# Redesigning an antibody against a bacterial virulence factor domain

The target is a virulence factor domain-containing protein from bacteria; the sequence used may be only one domain of it.

Target sequence: MAKLISIYWRDIPSQVIAKKGRTSAKVQLSERFQVAIDKAAMRAGKQGSAEYLDDWRRSYSDCGDNLDKAASEAAEKYELEYSDDRLTLLAKAKGLDPEKENHPEIEKSNGD

The binder is an antibody Fv, a heavy and a light variable domain. Residues are numbered sequentially along each chain.

Starting sequence: VH: QVQLQQSGSEMARPGASVKLPCKASGDFFISGLMHWVKQRHGHGPEWIGNIGKYTSYANYAEKFKNKVTLTVDRSSRTVYMHLSRLTSEDSAVYYCTRTEPLIGLYYWGQGTSLTVSS VL: DILMTQTPLSLPVSLGDQASISCRSSQNPPESSKHNYLEWYLQRPGQSPKLLIYKVSNRASGVPDRFSGSGSGTDFTLKISRVEAEDLGIYYCFQPQSYTDTFGGGTKLEIK

Co-folded model of the target and the binder:
């Protein structure tokens, strides 16, 4: 079964990857997500290389076998789910969504 | 995915300044640190510093703090390395490189060869 | 700044040999880091460095399983189980840290 992989910095999504075996389709979320991540990292005092790398994580779910469609639809869902205001609040909160219990700082490490 | 475009060759006189570009091509300018690396002919690479592309916050190796300034132009998707008070010791290949989340310095430019001639 | 010391400086091999390269850091990574960060790069003549190993032991995409990394604290090793012609070049270790990152001096893997 194909997997949808969402790449987050703390609680802010950055990109989605639909993967099955050796094939994959990747969609990068728009610039406003990338801006929010960098601002969150700066506010969290995680501007150094090692500290910045620490808080990247993967989130997995199942998806259909049309990898391009799966990635595109997931990305569109994230674009709708995260308004500009929500991203601004997340950046001010250092990338931590107060409604979530599993913050990146306590997440297990991920391999490639 | 992401390609980092650097100029191929740059020439400068001793005492001058130069501004080396690193442009992300296509739609792939993502969050992460952009790094610069110096490599003199016949020598190993030296880490110069990095910059947050959307914050312009930069870190520098001690050796380069008074030589280099890193800047970002978001509208052109270009990171610049400014080198000042050039000497022959600044003649080198300069690489820009970007982290891939969860990984490391996966994306590298082809390098800019800077020649400082007396 | 941190010093990264590689040994040996030159490693002549025959094709099919096992090769082992060491890297030592002058300081432990920052305690605020959640992961042990150590990377290995191969640079062939006229090319930019290519990432082989990240987070001590994880192979980057497309890197053959004959490459393995290990180590902890300040001492790290890259092993190549069966050297092939495409493996020739100069190997560098690299360590992301809080505010400075550092390359090792290099190890040249060459055919005797």
């Amino acid at each position: 079964m194909a997997k949808l992989i969402s790449i987050y910095w703390r609680d802010i999504p950055s990109q989605v990857i639909a993967k099955k075996g050796r094939t994959s389709a990747k969609v990068q979320l728009s610039e406003r997500f990338q801006v929010a991540i960098d601002k969150a990292a700066m506010r969290a005092g995680k501007q150094g290389s090692a500290e910045y790398l620490d808080d990247w994580r993967r989130s997995y779910s199942d998806c259909g076998d049309n990898l391009d469609k799966a990635a595109s639809e997931a990305a569109e869902k994230y674009e709708l789910e995260y308004s500009d205001d929500r991203l601004t609040l997340l950046a001010k909160a250092k990338g931590l969504d107060p409604e979530k219990e599993n913050h990146p700082e306590i997440e297990k490490s991920n391999g490639d | 995915q992401v390609q980092l475009q650097q100029s191929g060759s740059e020439m400068a006189r001793p005492g001058a300044s130069v501004k080396l570009p690193c442009k992300a091509s296509g739609d792939f300018f993502i969050s992460g640190l952009m790094h610069w690396v110096k490599q003199r002919h016949g020598h190993g690479p030296e880490w110069i510093g990095n910059i947050g592309k959307y914050t312009s916050y930069a870190n520098y190796a001690e050796k380069f703090k008074n030589k280099v300034t890193l800047t970002v132009d978001r509208s052109s998707r270009t990171v610049y390395m400014h080198l000042s008070r050039l000497t022959s010791e600044d003649s080198a290949v300069y690489y820009c490189t970007r982290t891939e989340p969860l990984i490391g310095l996966y994306y590298w430019g082809q390098g800019t060869s800077l020649t400082v001639s007396s | 700044d941190i010093l990264m010391t590689q040994t040996p400086l030159s490693l002549p091999v025959s094709l099919g040999d096992q090769a082992s390269i060491s890297c030592r850091s002058s300081q432990n990574p920052p305690e605020s880091s959640k992961h042990n960060y150590l990377e290995w790069y191969l640079q062939r003549p006229g090319q930019s460095p290519k990432l082989l190993i990240y987070k001590v032991s994880n192979r980057a995409s497309g890197v053959p399983d004959r490459f393995s990394g290990s180590g902890s604290g300040t001492d790290f090793t890259l092993k190549i189980s069966r050297v092939e012609a495409e493996d020739l070049g100069i190997y560098y270790c690299f360590q992301p840290q809080s505010y400075t990152d550092t390359f090792g001096g290099g190890t040249k893997l060459e055919i005797k």

Every structure and every binding outcome here was computed, not measured in a lab.

In the starting model, the heavy chain covered a stretch of target running from Q28 through E31, Q34 and D38. Heavy Y54 sat at its center, and heavy E100 formed a salt bridge with target K26. Nearby, heavy P101 and L102 rested against target W56. The light chain gripped the acidic end of the site, with K34, H35 and Y37 all meeting target D54. Each variant below carried two mutations and was compared with the parent sequence, meaning the best design so far.

## Heavy P101F + light Y37K

Heavy P101 packed against target W56. Light Y37 packed on target A50, L53 and D54 and hydrogen-bonded to D54. The variant bound the target far worse, probably, so the parent sequence stayed the same. F101 reached target I7 and Q15 as well as W56, and K37 formed a salt bridge with D54. Perhaps that charge pair could not replace the tyrosine's ring and hydrogen bonds, but the phenylalanine may equally be at fault.

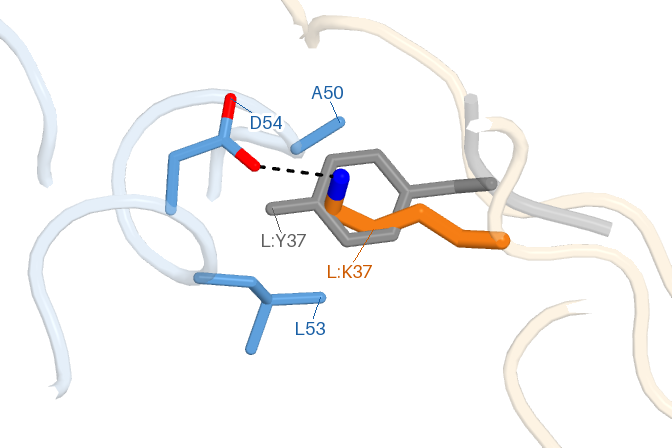
Light Y37K near target A50, L53 and D54, with the old side chain in gray, the new one in orange and the target in blue. Throughout, dashed lines are the polar contacts of just the one model drawn; the text follows the consensus of the predictions, so the two can differ.

## Heavy T55V + light K34R

Heavy T55 packed on target D38 and M42. Light K34 formed a salt bridge with target D55 and a backbone hydrogen bond with D54, while sitting close to the like-charged K46. With both mutations on the binder, predicted affinity increased relative to the parent sequence, and the pair was carried forward. V55 also touched target K39, and R34 kept its bonds to D54 and D55. Valine is less polar than threonine, which may suit packing here, though the pair was not separated.

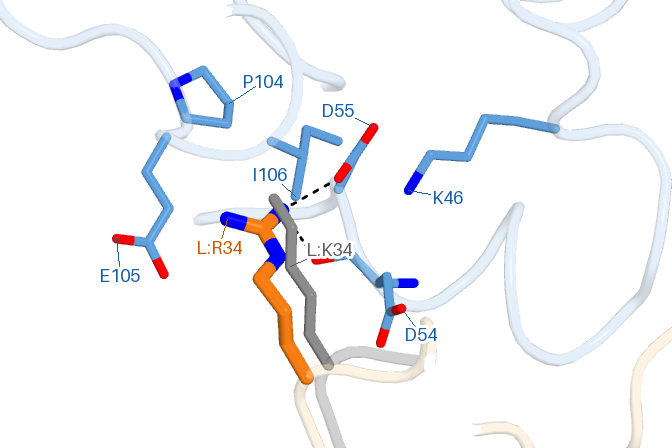
Light K34R beside target K46, D54, D55 and E105.

## Heavy L33W + light Y37F

In the new parent, heavy L33 packed on target Y52, and light Y37 still combined packing with hydrogen bonds to D54. Under these two mutations, the predicted affinity moved downward, and the parent was retained. W33 spread over target Q47, G48 and Y52, while F37 kept only A50 and D54. The whole pose shifted, and heavy N50 lost its hydrogen bond to target S49. Phenylalanine has no hydroxyl, so the lost bonds to D54 are one likely cause.

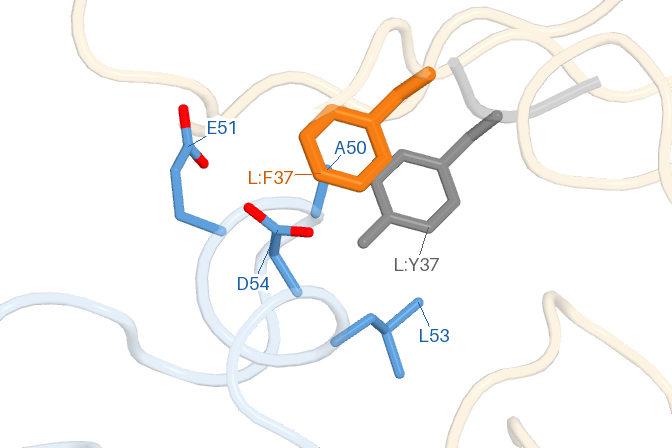
Light Y37F against target A50, E51, L53 and D54.

## Light S33L + light R34K

Light S33 only grazed target A50 and D54, and light R34 held D54 and D55. The variant bound the target about equally well, probably, and the parent did not change. L33 packed on target A50, E51 and D54, while K34 kept the contacts arginine had made. Lysine and arginine are both positively charged, which probably explains why that swap cost so little.

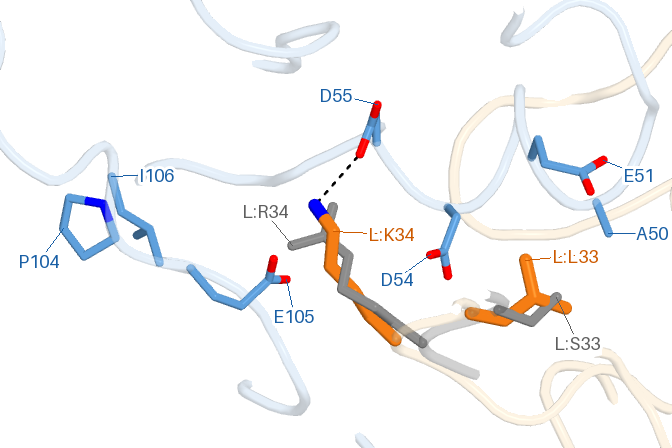
Light S33L and R34K near target A50, E51, D54 and D55.

## Heavy P101W + light S98T

Heavy P101 packed on target W56. Light S98 hydrogen-bonded to target E51 and, backbone to backbone, to S49. With both mutations in place, predicted affinity decreased greatly relative to the parent sequence, which remained in use. W101 added contacts with target I7 and Q15, but T98 was left with only slight contact to G48 and S49. The lost hydrogen bonds at light 98 probably hurt, although the tryptophan's share is unknown.

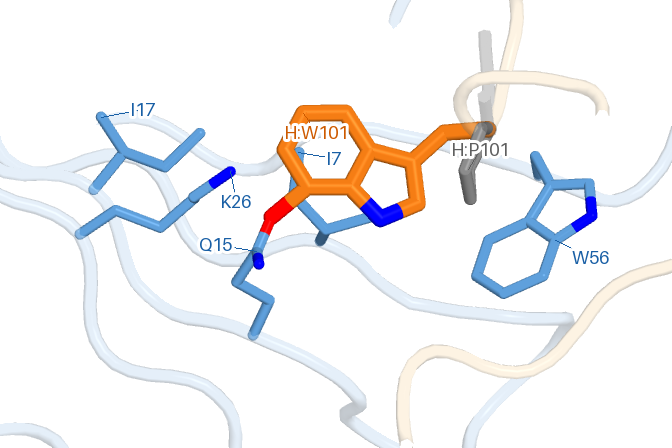
Heavy P101W among target I7, Q15, K26 and W56.

## Heavy E100I + light Q97N

Heavy E100 formed the salt bridge with target K26, and light Q97 made backbone hydrogen bonds with target S49 and A50. Under this pair, the predicted affinity moved sharply downward, leaving the parent as it was. I100 had no lasting contact with the target, and N97 merely brushed S49 and A50. Isoleucine carries no charge to pair with the lysine, a plausible reason for much of the loss.

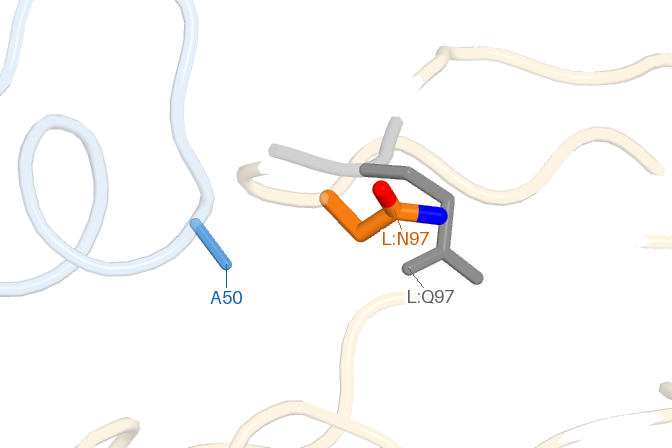
Light Q97N beside target A50.

## Heavy S31D + heavy Y57D

Heavy S31 lay lightly against target Q15, Q28 and Q34, while heavy Y57 packed on target Q47. The variant bound the target far worse, probably, and was not carried forward. Yet D31 hydrogen-bonded to target S14 and Q15, and D57 to Q47. These contacts do not explain so large a drop. One possibility is that two added negative charges sat poorly near a target surface that includes E31 and D38.

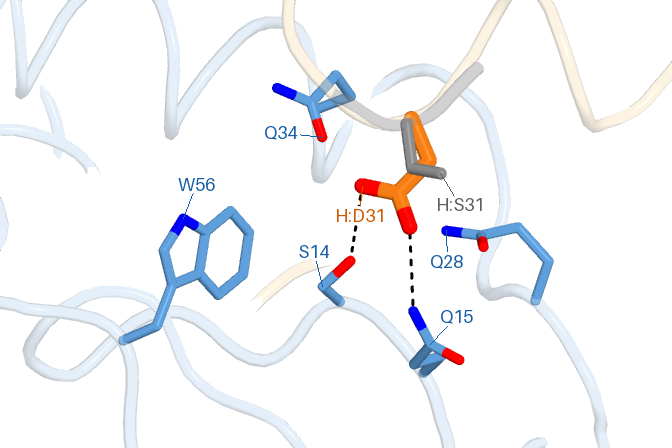
Heavy S31D near target S14, Q15, Q28 and Q34.

## Heavy N59G + heavy P101H

Heavy N59 hydrogen-bonded to the backbone of target Q47, and heavy P101 packed on target W56. With these two mutations, predicted affinity decreased greatly relative to the parent sequence, which stood. G59 lost touch with the target, whereas H101 packed on I7, Q15 and W56 and hydrogen-bonded to S14. Glycine has no side chain with which to make the Q47 bond, so that loss probably contributed.

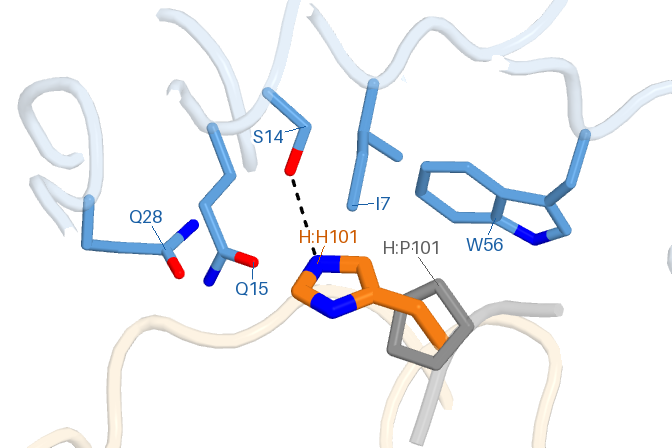
Heavy P101H among target I7, S14, Q15 and W56.

## Heavy N59L + light R34V

Heavy N59 again supplied the bond to the backbone of target Q47, and light R34 the salt bridge with target D55. Under this combination, the predicted affinity moved far downward, and the parent was kept. L59 packed on Q47 without hydrogen-bonding to it. V34 retained its packing and backbone bond with D54 but lost the salt bridge. Valine is uncharged, which probably suits this acidic corner poorly, though leucine at 59 may share the blame.

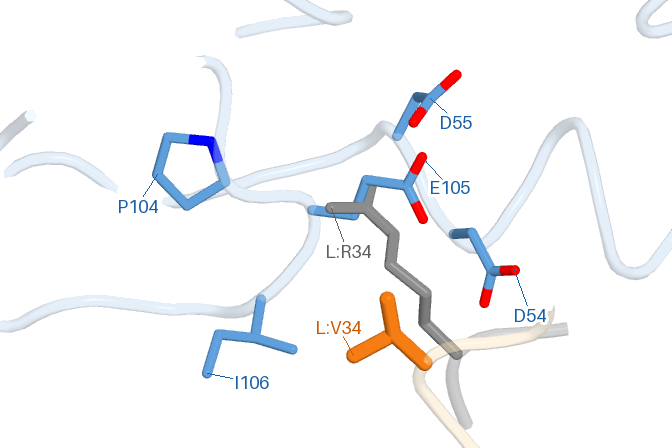
Light R34V near target D54, D55 and E105.

## Heavy V55Y + heavy Y57H

Heavy V55 packed on target D38, K39 and M42, and heavy Y57 on target Q47. The variant bound the target worse, probably, so neither mutation was adopted. Y55 touched only M42, while H57 still packed on Q47. Tyrosine is much larger than valine and may have fitted less well at 55, but the histidine was never tested alone.

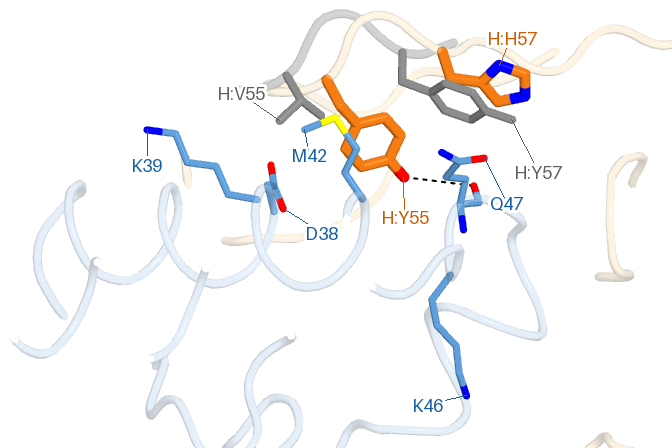
Heavy V55Y and Y57H near target D38, K39, M42 and Q47.

## Heavy Y54R + light D101N

Heavy Y54 packed on target E31, Q34, V35 and D38 and hydrogen-bonded to E31 and D38. Light D101 hydrogen-bonded to target S49. With both replaced, predicted affinity decreased greatly relative to the parent sequence, which stayed in place. The model could not settle on a position for either new residue, so there are no contacts from which to explain the loss.

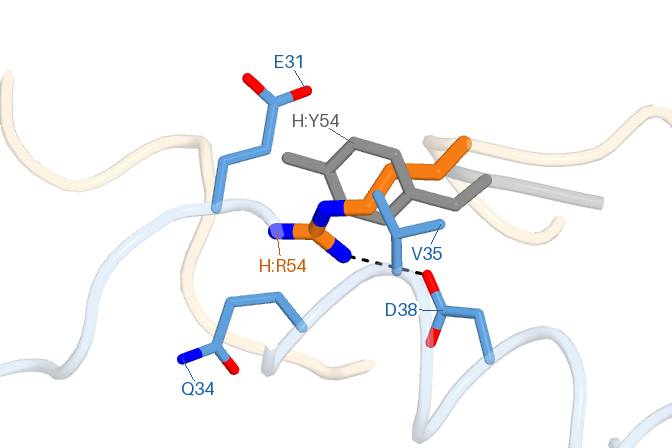
Heavy Y54R beside target E31, Q34, V35 and D38.

## Heavy Y54S + heavy T99L

Heavy Y54 was the same broad contact, and heavy T99 sat only loosely against target L53. Under this pair, the predicted affinity moved steeply downward, and the parent was left alone. S54 kept V35 and D38 but no longer reached E31 or Q34. L99 packed on target Y52 and L53, and the pose shifted. Serine is probably too small to replace the tyrosine's wide contact, though L99 may also have played a part.

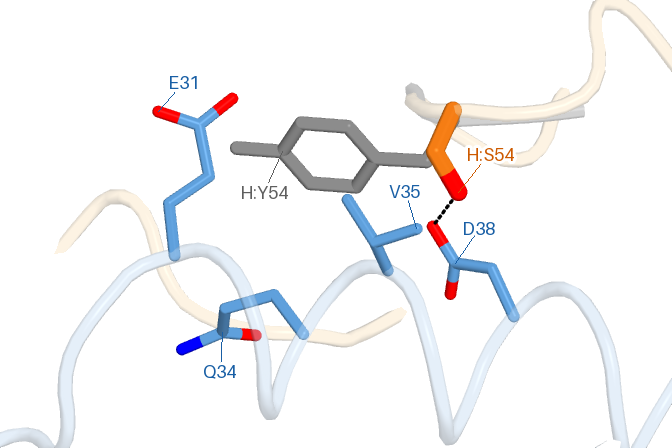
Heavy Y54S beside target E31, Q34, V35 and D38.

## Heavy I30H + light S33D

Heavy I30 packed on target Q28, E31 and Q34, and light S33 lay lightly near A50 and D54. The variant bound the target far worse, probably, and the parent was unchanged. H30 kept only Q28. D33 sat close to the like-charged D54, and the neighboring light R34 lost its contacts with D54 and D55. Repulsion between the two aspartates is a likely contributor.

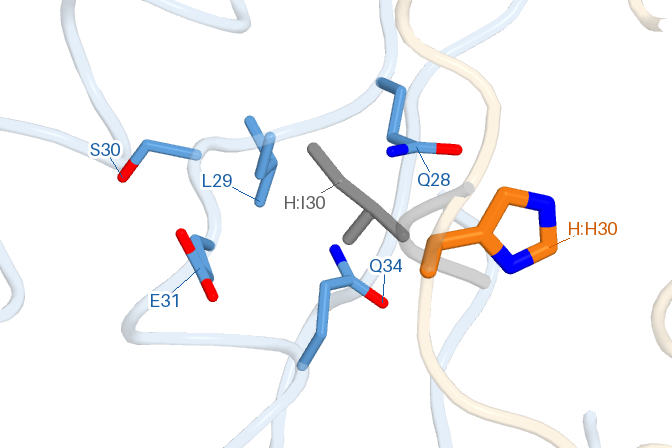
Heavy I30H near target Q28, E31 and Q34.

## Heavy I30L + heavy S31Y

Heavy I30 had the same three packing partners, and heavy S31 made only light contact with Q15, Q28 and Q34. With both mutations, predicted affinity decreased relative to the parent sequence, which was again retained. L30 packed on E31 alone, while Y31 packed on Q15 and Q28. Leucine is as greasy as isoleucine, so the side chain's shape may matter at 30, unless the bulkier tyrosine was the problem.

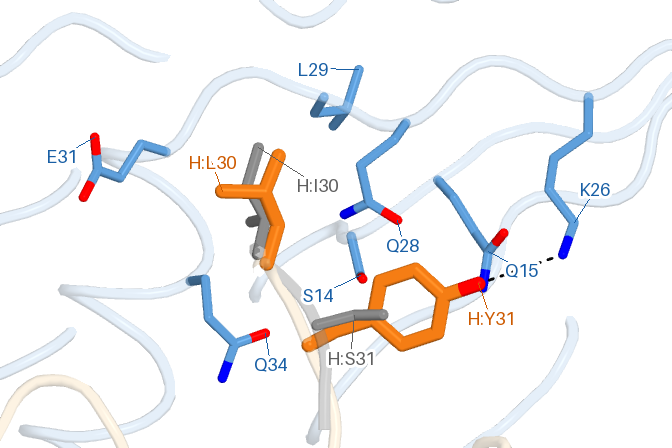
Heavy I30L and S31Y near target Q15, Q28, E31 and Q34.

## Heavy G52M + light H35N

Heavy G52 scarcely met target D38, and light H35 had only a loose contact with target D54. Under these mutations, the predicted affinity moved upward, and both joined the parent sequence. M52 packed on target D38, A41, Q47 and Y52, while N35 hydrogen-bonded to D54 through both backbone and side chain. Methionine's long nonpolar side chain probably added useful packing where glycine had none, but asparagine may deserve some of the credit.

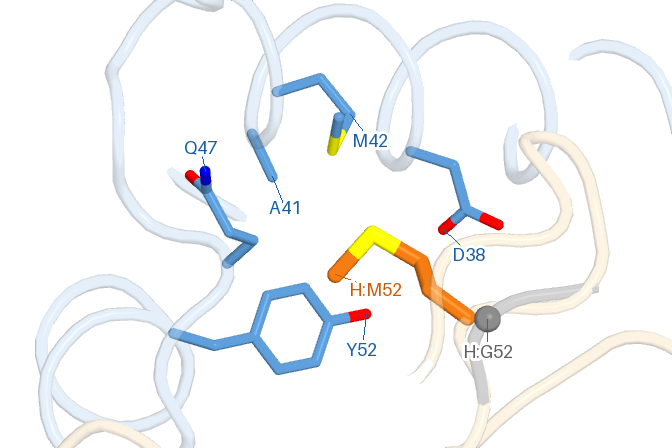
Heavy G52M among target D38, A41, M42, Q47 and Y52.

## Heavy L102I + light R34K

Heavy L102 packed on target I7, W56, R57 and R58. In this parent, light R34 formed salt bridges with both D55 and E105. The variant bound the target about equally well, probably, so the parent was not replaced. I102 kept all four partners. K34 held on to D54 but lost both salt bridges, with no clear predicted cost. Leucine and isoleucine are alike in size and greasiness, which probably made that exchange easy.

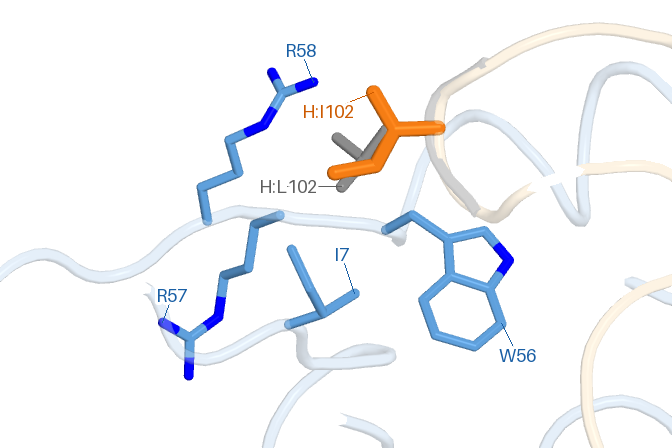
Heavy L102I against target I7, W56, R57 and R58.

## The final design

The best design carried heavy G52M and T55V with light K34R and H35N. It was predicted to bind far better than the starting antibody.

Final sequence: VH: QVQLQQSGSEMARPGASVKLPCKASGDFFISGLMHWVKQRHGHGPEWIGNIMKYVSYANYAEKFKNKVTLTVDRSSRTVYMHLSRLTSEDSAVYYCTRTEPLIGLYYWGQGTSLTVSS VL: DILMTQTPLSLPVSLGDQASISCRSSQNPPESSRNNYLEWYLQRPGQSPKLLIYKVSNRASGVPDRFSGSGSGTDFTLKISRVEAEDLGIYYCFQPQSYTDTFGGGTKLEIK

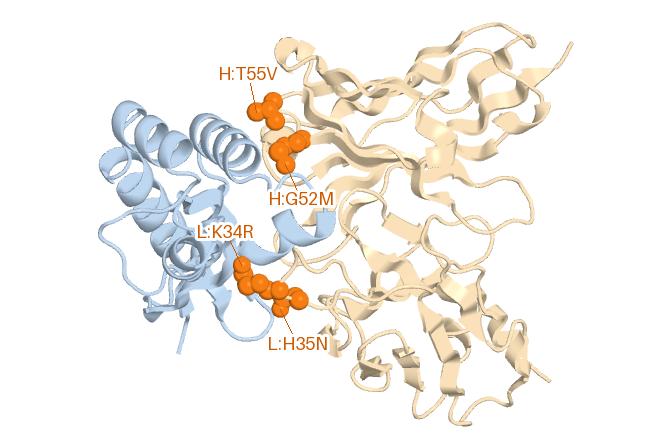
The whole final complex, with the target in pale blue, the binder in pale orange and the side chains that differ from the start as orange spheres.

## What this target wants from a binder

Since mutations always came in pairs, these lessons are what the predictions favor, not proof about single residues.

On the heavy chain, the predictions favor a broad aromatic residue at 54, where tyrosine covers target E31, Q34, V35 and D38; both arginine and serine accompanied large losses. Around it, compact or flexible nonpolar side chains look best: isoleucine at 30, valine at 55 and methionine at 52. Position 102 seems to accept either leucine or isoleucine. Proline is the safest choice at 101, since phenylalanine, tryptophan and histidine all gained contacts yet came with large losses. Asparagine at 59 and glutamate at 100 are also worth keeping, for their polar links to target Q47 and K26.

On the light chain, the target's acidic corner at D54 and D55 appears to favor a positive charge at 34. Arginine and lysine seemed nearly interchangeable there, while valine came with a large loss. Tyrosine at 37 offers both packing and hydrogen bonds, and neither lysine nor phenylalanine matched it. Asparagine at 35 looks promising.

The main things to avoid are new negative charges facing this acidic surface, as at light 33 or heavy 31 and 57, and extra bulk added only to gain contacts. More contact often did not mean better predicted binding.